Mutating a minibinder against ribosomal protein eS4

The target was eS4, a protein of the small ribosomal subunit of Methanosphaera stadtmanae, or possibly one domain of it. Its site spanned helices, strands and loops, with many arginines and lysines among a few hydrophobic residues. All structures and binding effects here were computed, not measured.

Target sequence: MANMGSRKHLKRFKAPKMWPIHKKEEVWTTKTSAGPHALEESIPLVMVLRDILGLAANSREAKIILNNSDVLVDGIPRKNHRFPVGFMDVISIPKINKTFRVLQDYKGRLVLKEIEEKDSTFKLVKILGKTTIKGGKTQLNLEGGRNIIADDDYKTGDVLLLNIPEQKISDSIKFEEGALGLITGGKHISEVGKIDEIKITQSSKSNTVLMETEEGSFLTLARYVFVVGQDKPVISLVGDN

Starting binder: MFFLKKDPDNFDELDFLIEDLLNFIAVYIYNEISEDKDEKIRKYYKEKIIEASDILIKYLESQ

In silico complex, binder last:
Amino acid sequence: MANMGSRKHLKRFKAPKMWPIHKKEEVWTTKTSAGPHALEESIPLVMVLRDILGLAANSREAKIILNNSDVLVDGIPRKNHRFPVGFMDVISIPKINKTFRVLQDYKGRLVLKEIEEKDSTFKLVKILGKTTIKGGKTQLNLEGGRNIIADDDYKTGDVLLLNIPEQKISDSIKFEEGALGLITGGKHISEVGKIDEIKITQSSKSNTVLMETEEGSFLTLARYVFVVGQDKPVISLVGDN
Amino acid sequence: MFFLKKDPDNFDELDFLIEDLLNFIAVYIYNEISEDKDEKIRKYYKEKIIEASDILIKYLESQ
Repeated sequence: MANMGSRKHLKRFKAPKMWPIHKKEEVWTTKTSAGPHALEESIPLVMVLRDILGLAANSREAKIILNNSDVLVDGIPRKNHRFPVGFMDVISIPKINKTFRVLQDYKGRLVLKEIEEKDSTFKLVKILGKTTIKGGKTQLNLEGGRNIIADDDYKTGDVLLLNIPEQKISDSIKFEEGALGLITGGKHISEVGKIDEIKITQSSKSNTVLMETEEGSFLTLARYVFVVGQDKPVISLVGDN
Repeated sequence: MFFLKKDPDNFDELDFLIEDLLNFIAVYIYNEISEDKDEKIRKYYKEKIIEASDILIKYLESQ
């Protein structure tokens, strides 16, 4: 039987800050608990605490932390260590005065960007579709599994600023020429550019966007463009210091 | 990720150990089969697998 020597204390444990699993290449046999995100586009909250932030040595410690209501996702305490965390979520841990926004790196992996507490009161959410419901009201189908009844003035592809935790629309960013777009898929994932031209096709799923950056222009699918502002982003992005 | 079908509120120490170890192994393997392996991820999960395995061995020896 092997003897294990004692380990010297490290000054601190280093955990990866990046999503270690590509979502589209996932081969897992199980999924996160039900929640606001598609299962293939999220990571469980236990991985955030244990593996990314290093606040828990194991899932038992993570569950203790969660059961104390010490971790907020979009302003709401979450106790389920399997709770799905995805793109644009805000994670707040008041006891250590740390707040993060979930973003993507250049390989499309989910990463946590530390943000100031004043920026934790809202999140950006893309409108994926609209549905007319009883009474003639419009239901906006939002990225992340959320639905909100709102005015008919919003269009698919627009990004909403939602106050959290109350989930109330405070502003919007139109998907239009001149807006700044963050790329969320394809070859240019994580890049930021200005929308130069929107090319409409017979199928809106085939719509393309000509993006302009300081390094040049490229085409991408419209569904890969997440508008983040007009002149500058309204949130801190991965490359910002 | 591997999640036991058991309710986490009813987990004993062995359930936590097993779920952790399986998920560390899964992440390690996923990184190893990736075309663009990340050496920091490999090292981190290798260490977590070793730590969790040692704890499991000690638990089993105590039974």

The 63-residue binder began with Met1 and Phe3, on its strand, against target Pro44. Along its first helix, Glu13, Glu19 and Asp20 formed salt bridges with target Arg60, Arg82 and Arg50, respectively. Each mutant was compared with its parent, the best design up to that point.

The mutant with methionine in place of Phe11 and phenylalanine in place of Tyr30 was predicted to bind more strongly than the parent. Met11, in a loop, only grazed the target. Position 30, on the first helix, moved from target Ile21 to Pro16 and Lys17 as the binder shifted. Losing the hydroxyl may have suited that loop's nonpolar surfaces, but neither mutation was tested alone. Both were kept.

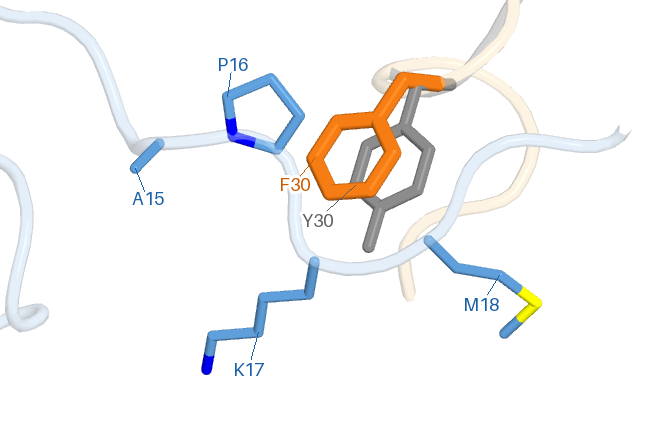
Phenylalanine (orange) in place of Tyr30 (gray), with target Ala15, Pro16, Lys17 and Met18 in blue. Here and below, any dashes link polar atoms that lie close in one sampled model; the text follows the consensus of the predictions, so the two can differ.

Next came aspartate in place of each of Lys5, Glu13 and Ala26. Predicted binding was enhanced. Loop position 5 let go of target Glu26 and Val27, Asp13 preserved the salt bridge to target Arg60, and Asp26 brushed target Trp19. The added negative charge plausibly suited this basic site, and the mutant became the parent.

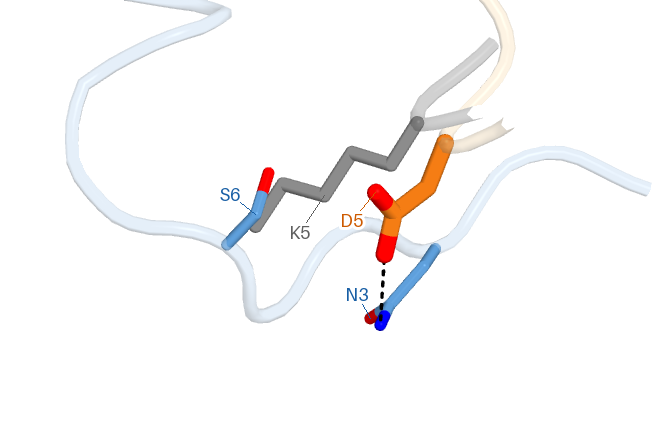
Aspartate in place of Lys5, with target Asn3 and Ser6.

Tryptophan in place of Met1, glutamine in place of Phe3 and threonine in place of Asp20 sharply reduced predicted binding. Met1 and Phe3 had rested on target Phe13 and Pro44, while Asp20 had paired with target Arg50 and hydrogen-bonded to target Ser59. The mutant could not be placed reliably, so the loss of these anchors was only a likely explanation.

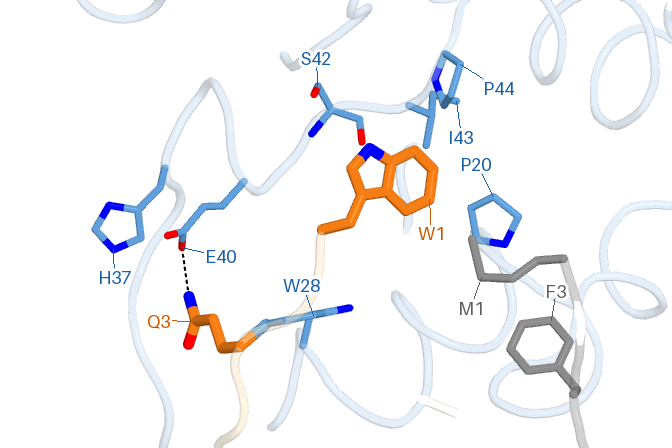
Tryptophan in place of Met1 and glutamine in place of Phe3, with target residues including Trp28, His37 and Pro44.

With glutamate in place of Asn10, tyrosine in place of Phe24 and proline in place of Lys37, modelled binding appeared stronger than the parent's. Neither loop position, 10 or 37, had a lasting contact before or after. Tyr24 kept its ring against target Arg50 and added a hydrogen bond to it, a possible source of the gain. All three were carried forward.

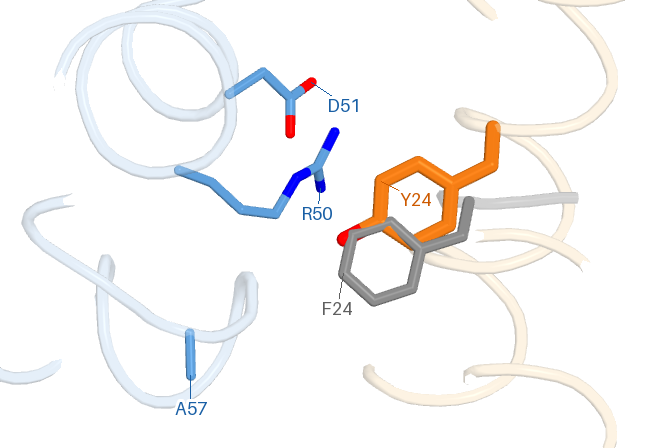
Tyrosine in place of Phe24, with target Arg50, Asp51 and Ala57.

Threonine in place of Asp12, glutamine in place of Asn23 and leucine in place of Ile33 were examined together. Computed binding was greatly diminished. Position 12 stayed unengaged, while Gln23 and Leu33 turned faint contacts with target Arg50 and Lys24 into hydrogen bonds. However, Phe3 left target Pro44 and Arg82, which may have cost more.

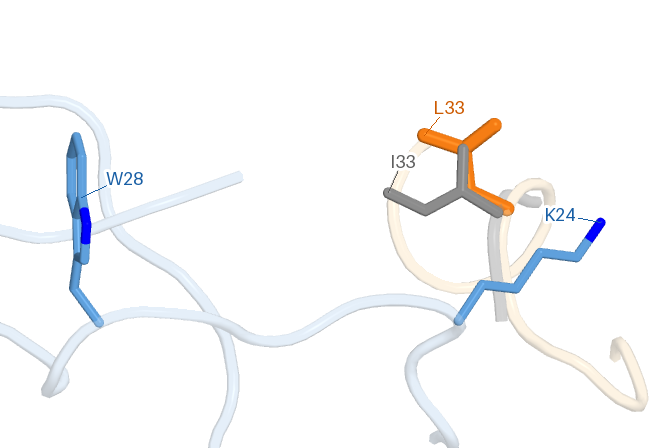
Leucine in place of Ile33, with target Lys24 and Trp28.

Glycine in place of Lys40 and threonine in place of Ser53 scarcely altered predicted binding. Both positions lay on the second helix, without steady target contacts in either design. The binder's strand traded some contacts for others, and the parent was retained.

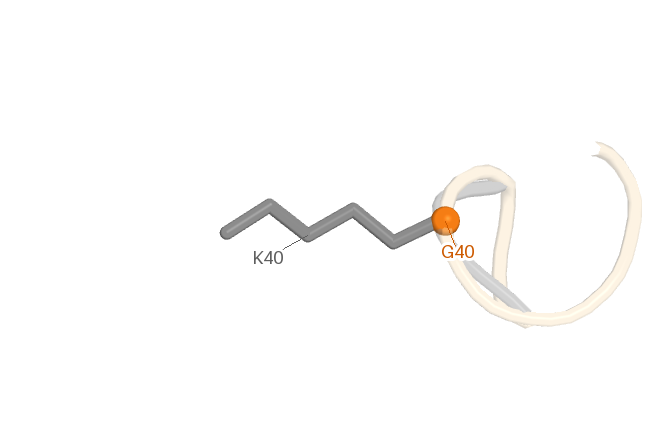
Glycine in place of Lys40, with no target residue close enough to draw.

The mutant with lysine in place of Asp5 and proline in place of Val27 was expected to bind far less strongly than the parent. Position 5 moved from target Lys11 to Glu26 and Thr29, and position 27 lost its hold on target Trp19. Proline lacks the backbone hydrogen that a helix needs, so it may have distorted the first helix.

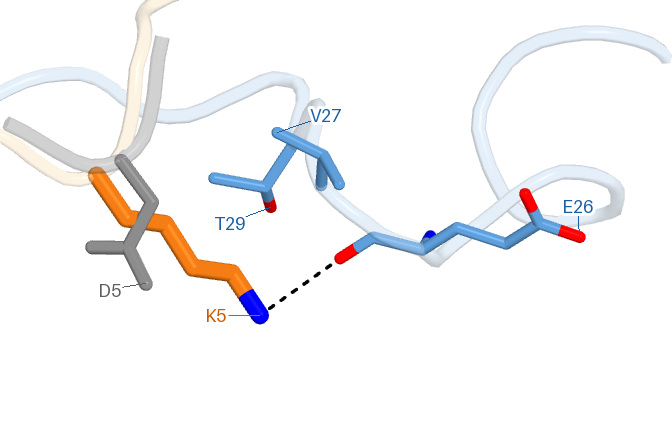
Lysine in place of Asp5, with target Glu26, Val27 and Thr29.

Another mutant carried aspartate in place of Phe2 and tyrosine in place of Phe16. Modelled binding fell steeply. Tyr16 still lay against target Ser59, Arg60 and Lys63, and also reached target His81. Phe2 had leaned on target Arg12, but Asp2 merely skimmed target Lys14, and neighbouring Met1 and Phe3 lost hydrophobic contacts. The strand therefore seemed the likelier cause.

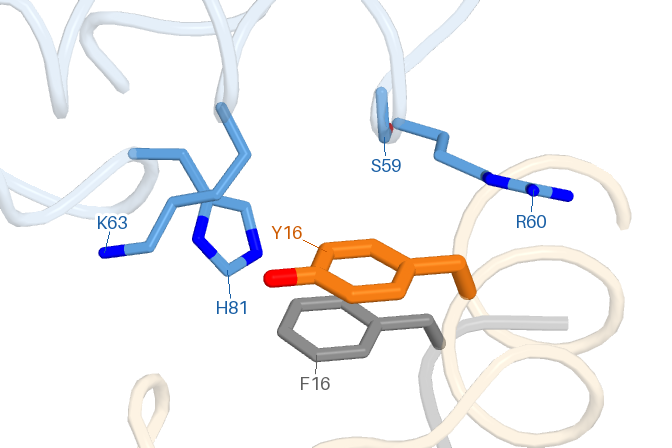
Tyrosine in place of Phe16, with target Ser59, Arg60, Lys63 and His81.

Phenylalanine in place of Met11, glutamine in place of Asn23 and alanine in place of Asp26 greatly reduced computed binding. Position 11 remained marginal, and Gln23 again hydrogen-bonded to target Arg50. Asp26 had a salt bridge to target Arg12 in this parent, which alanine could not supply. That loss, or the accompanying displacement of the binder's strand, may have been responsible.

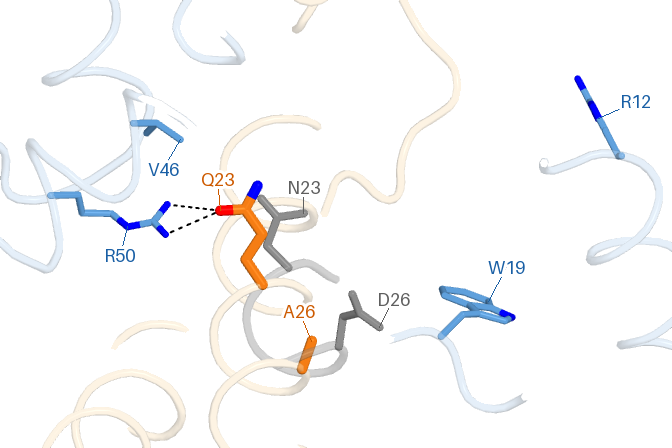
Glutamine in place of Asn23 and alanine in place of Asp26, with target Arg12, Trp19, Val46 and Arg50.

With methionine in place of Asn31, tryptophan in place of Asp36 and isoleucine in place of Lys48, binding was predicted to be much weaker than the parent's. Of the original residues, only Asp36 had a firm contact, a salt bridge to target Lys107. Tryptophan could not replace that charge, but no dependable arrangement emerged to explain the drop.

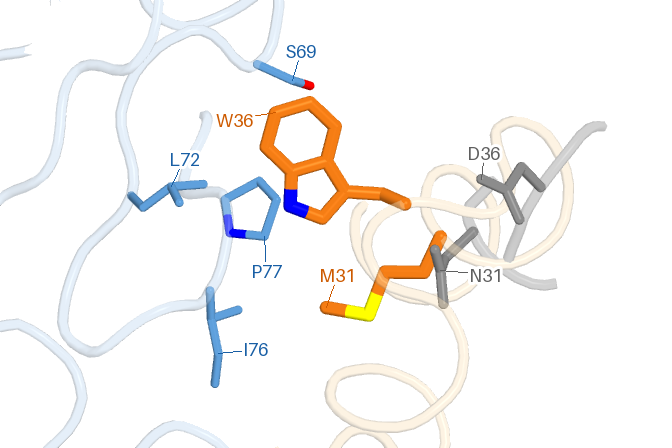
Tryptophan in place of Asp36 and methionine in place of Asn31, with target Ser69, Leu72, Ile76 and Pro77.

Glycine in place of Met1, serine in place of Phe16 and leucine in place of Phe30 came next. Predicted binding was severely diminished. Met1 had nestled against target Trp19, Pro44 and Met47, Phe16 against the target helix around Arg60, and Phe30 against target Arg12 and Trp19. Smaller side chains probably covered these surfaces poorly, although the mutant's placement was too uncertain to tell.

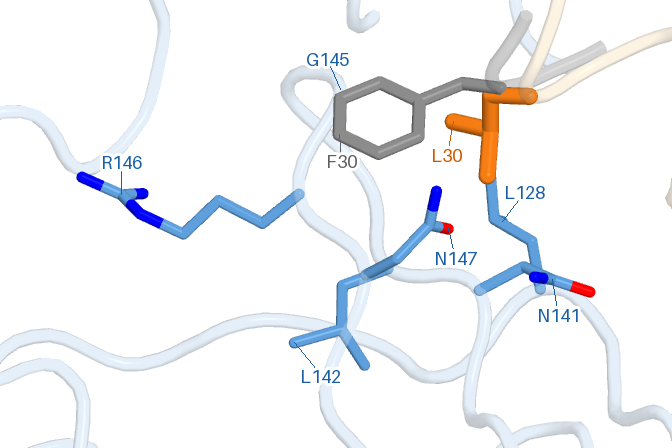
Leucine in place of Phe30, with target residues including Leu128, Leu142 and Arg146.

Lysine in place of Asp5, alanine in place of Asp26 and phenylalanine in place of Asp36 sharply reduced modelled binding. The aspartates had met target Lys11, Arg12 and Lys107, respectively. Lys5 found a salt bridge with target Glu25, but Ala26 and Phe36 made little or no contact. The new pairing apparently could not offset a poorer overall charge match.

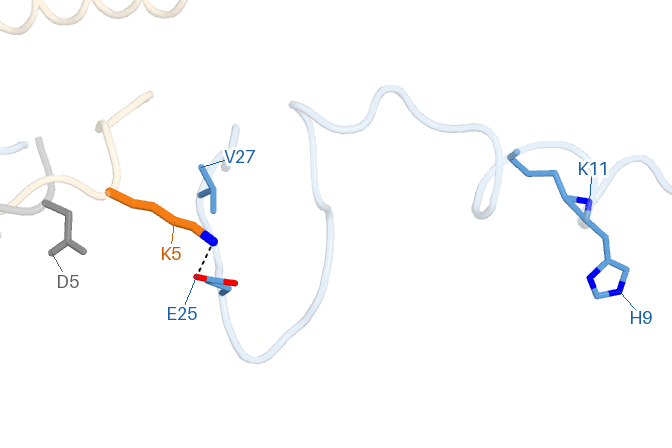
Lysine in place of Asp5, with target His9, Lys11, Glu25 and Val27.

The mutant with threonine in place of Asp12, isoleucine in place of Val27 and leucine in place of Ile33 was predicted to bind about as strongly as the parent, which was kept. Thr12 stayed unengaged, position 27 moved from target Trp19 to the similarly nonpolar Met47, and position 33 from target Lys24 to Lys14. Since Thr12 and Leu33 were tolerated here, suspicion for their earlier result fell on the accompanying Gln23.

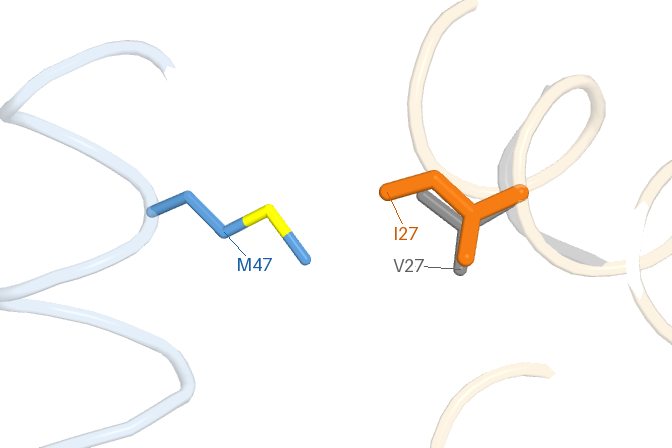
Isoleucine in place of Val27, with target Met47.

Serine in place of Asn23 was examined with phenylalanine in place of Asp36. Computed binding was diminished. Ser23 hydrogen-bonded to target Arg50, which asparagine had only brushed, while Phe36 gave up the salt bridge to target Lys107. The lost charge pair may have outweighed the new bond.

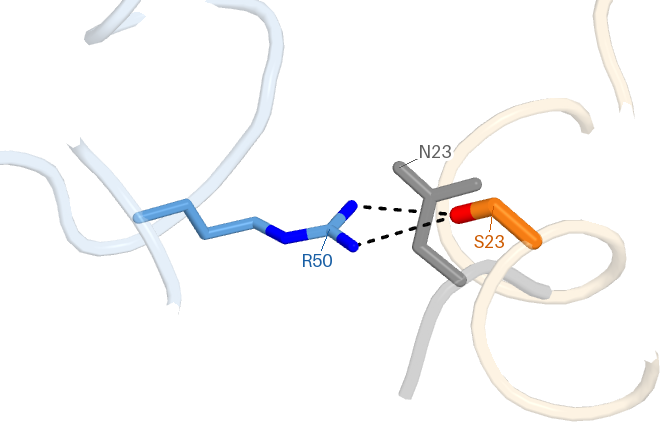
Serine in place of Asn23, with target Arg50.

Phenylalanine in place of Ile50, threonine in place of Ser53 and alanine in place of Ile55 boosted predicted binding. None of these second-helix positions steadily touched the target before or after, so the contacts did not explain the gain. All three were kept.

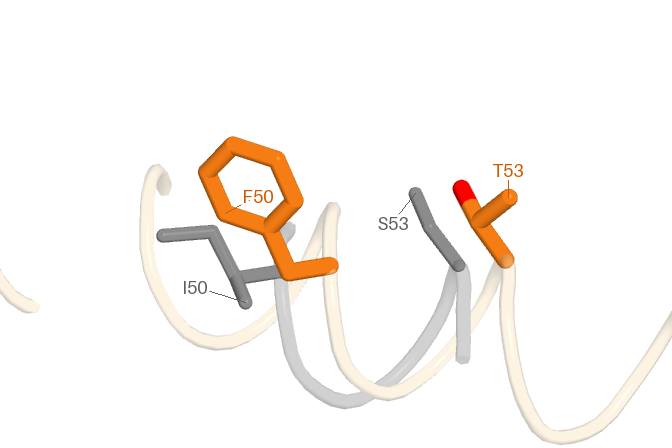
Phenylalanine in place of Ile50 and threonine in place of Ser53, with no target residue close enough to draw.

That mutant was the best overall, and was predicted to bind far better than the starting design.

Final binder: MFFLDKDPDEMDDLDFLIEDLLNYIDVYIFNEISEDPDEKIRKYYKEKIFEATDALIKYLESQ

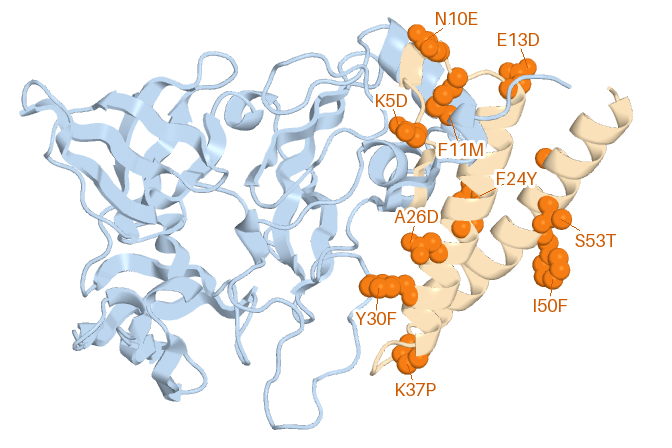
The final complex, with the target pale blue, the binder pale orange and side chains that differ from the start as orange spheres.

The predictions favored a binder that combined hydrophobic packing with plenty of negative charge, although grouped mutations left individual contributions uncertain. Large nonpolar side chains suited positions 1 and 3, around target Phe13 and Pro44. Phenylalanine suited position 16, against target Arg60 and Lys63, and position 30, beside target Ile21. Tyrosine offered both packing and hydrogen bonding, at position 24 with target Arg50 and at the unmutated positions 44 and 45 with target Asp51. Aspartates at 5, 13, 20, 26 and 36 paired with target Lys11, Arg60, Arg50, Arg12 and Lys107, respectively.

The predictions disfavored mutants that made the strand polar, shrank the hydrophobic anchors, removed acids facing the target's basic residues, or put glutamine at 23 or proline at 27. They favored preserving the existing packing and salt bridges over trading them for a new hydrogen bond.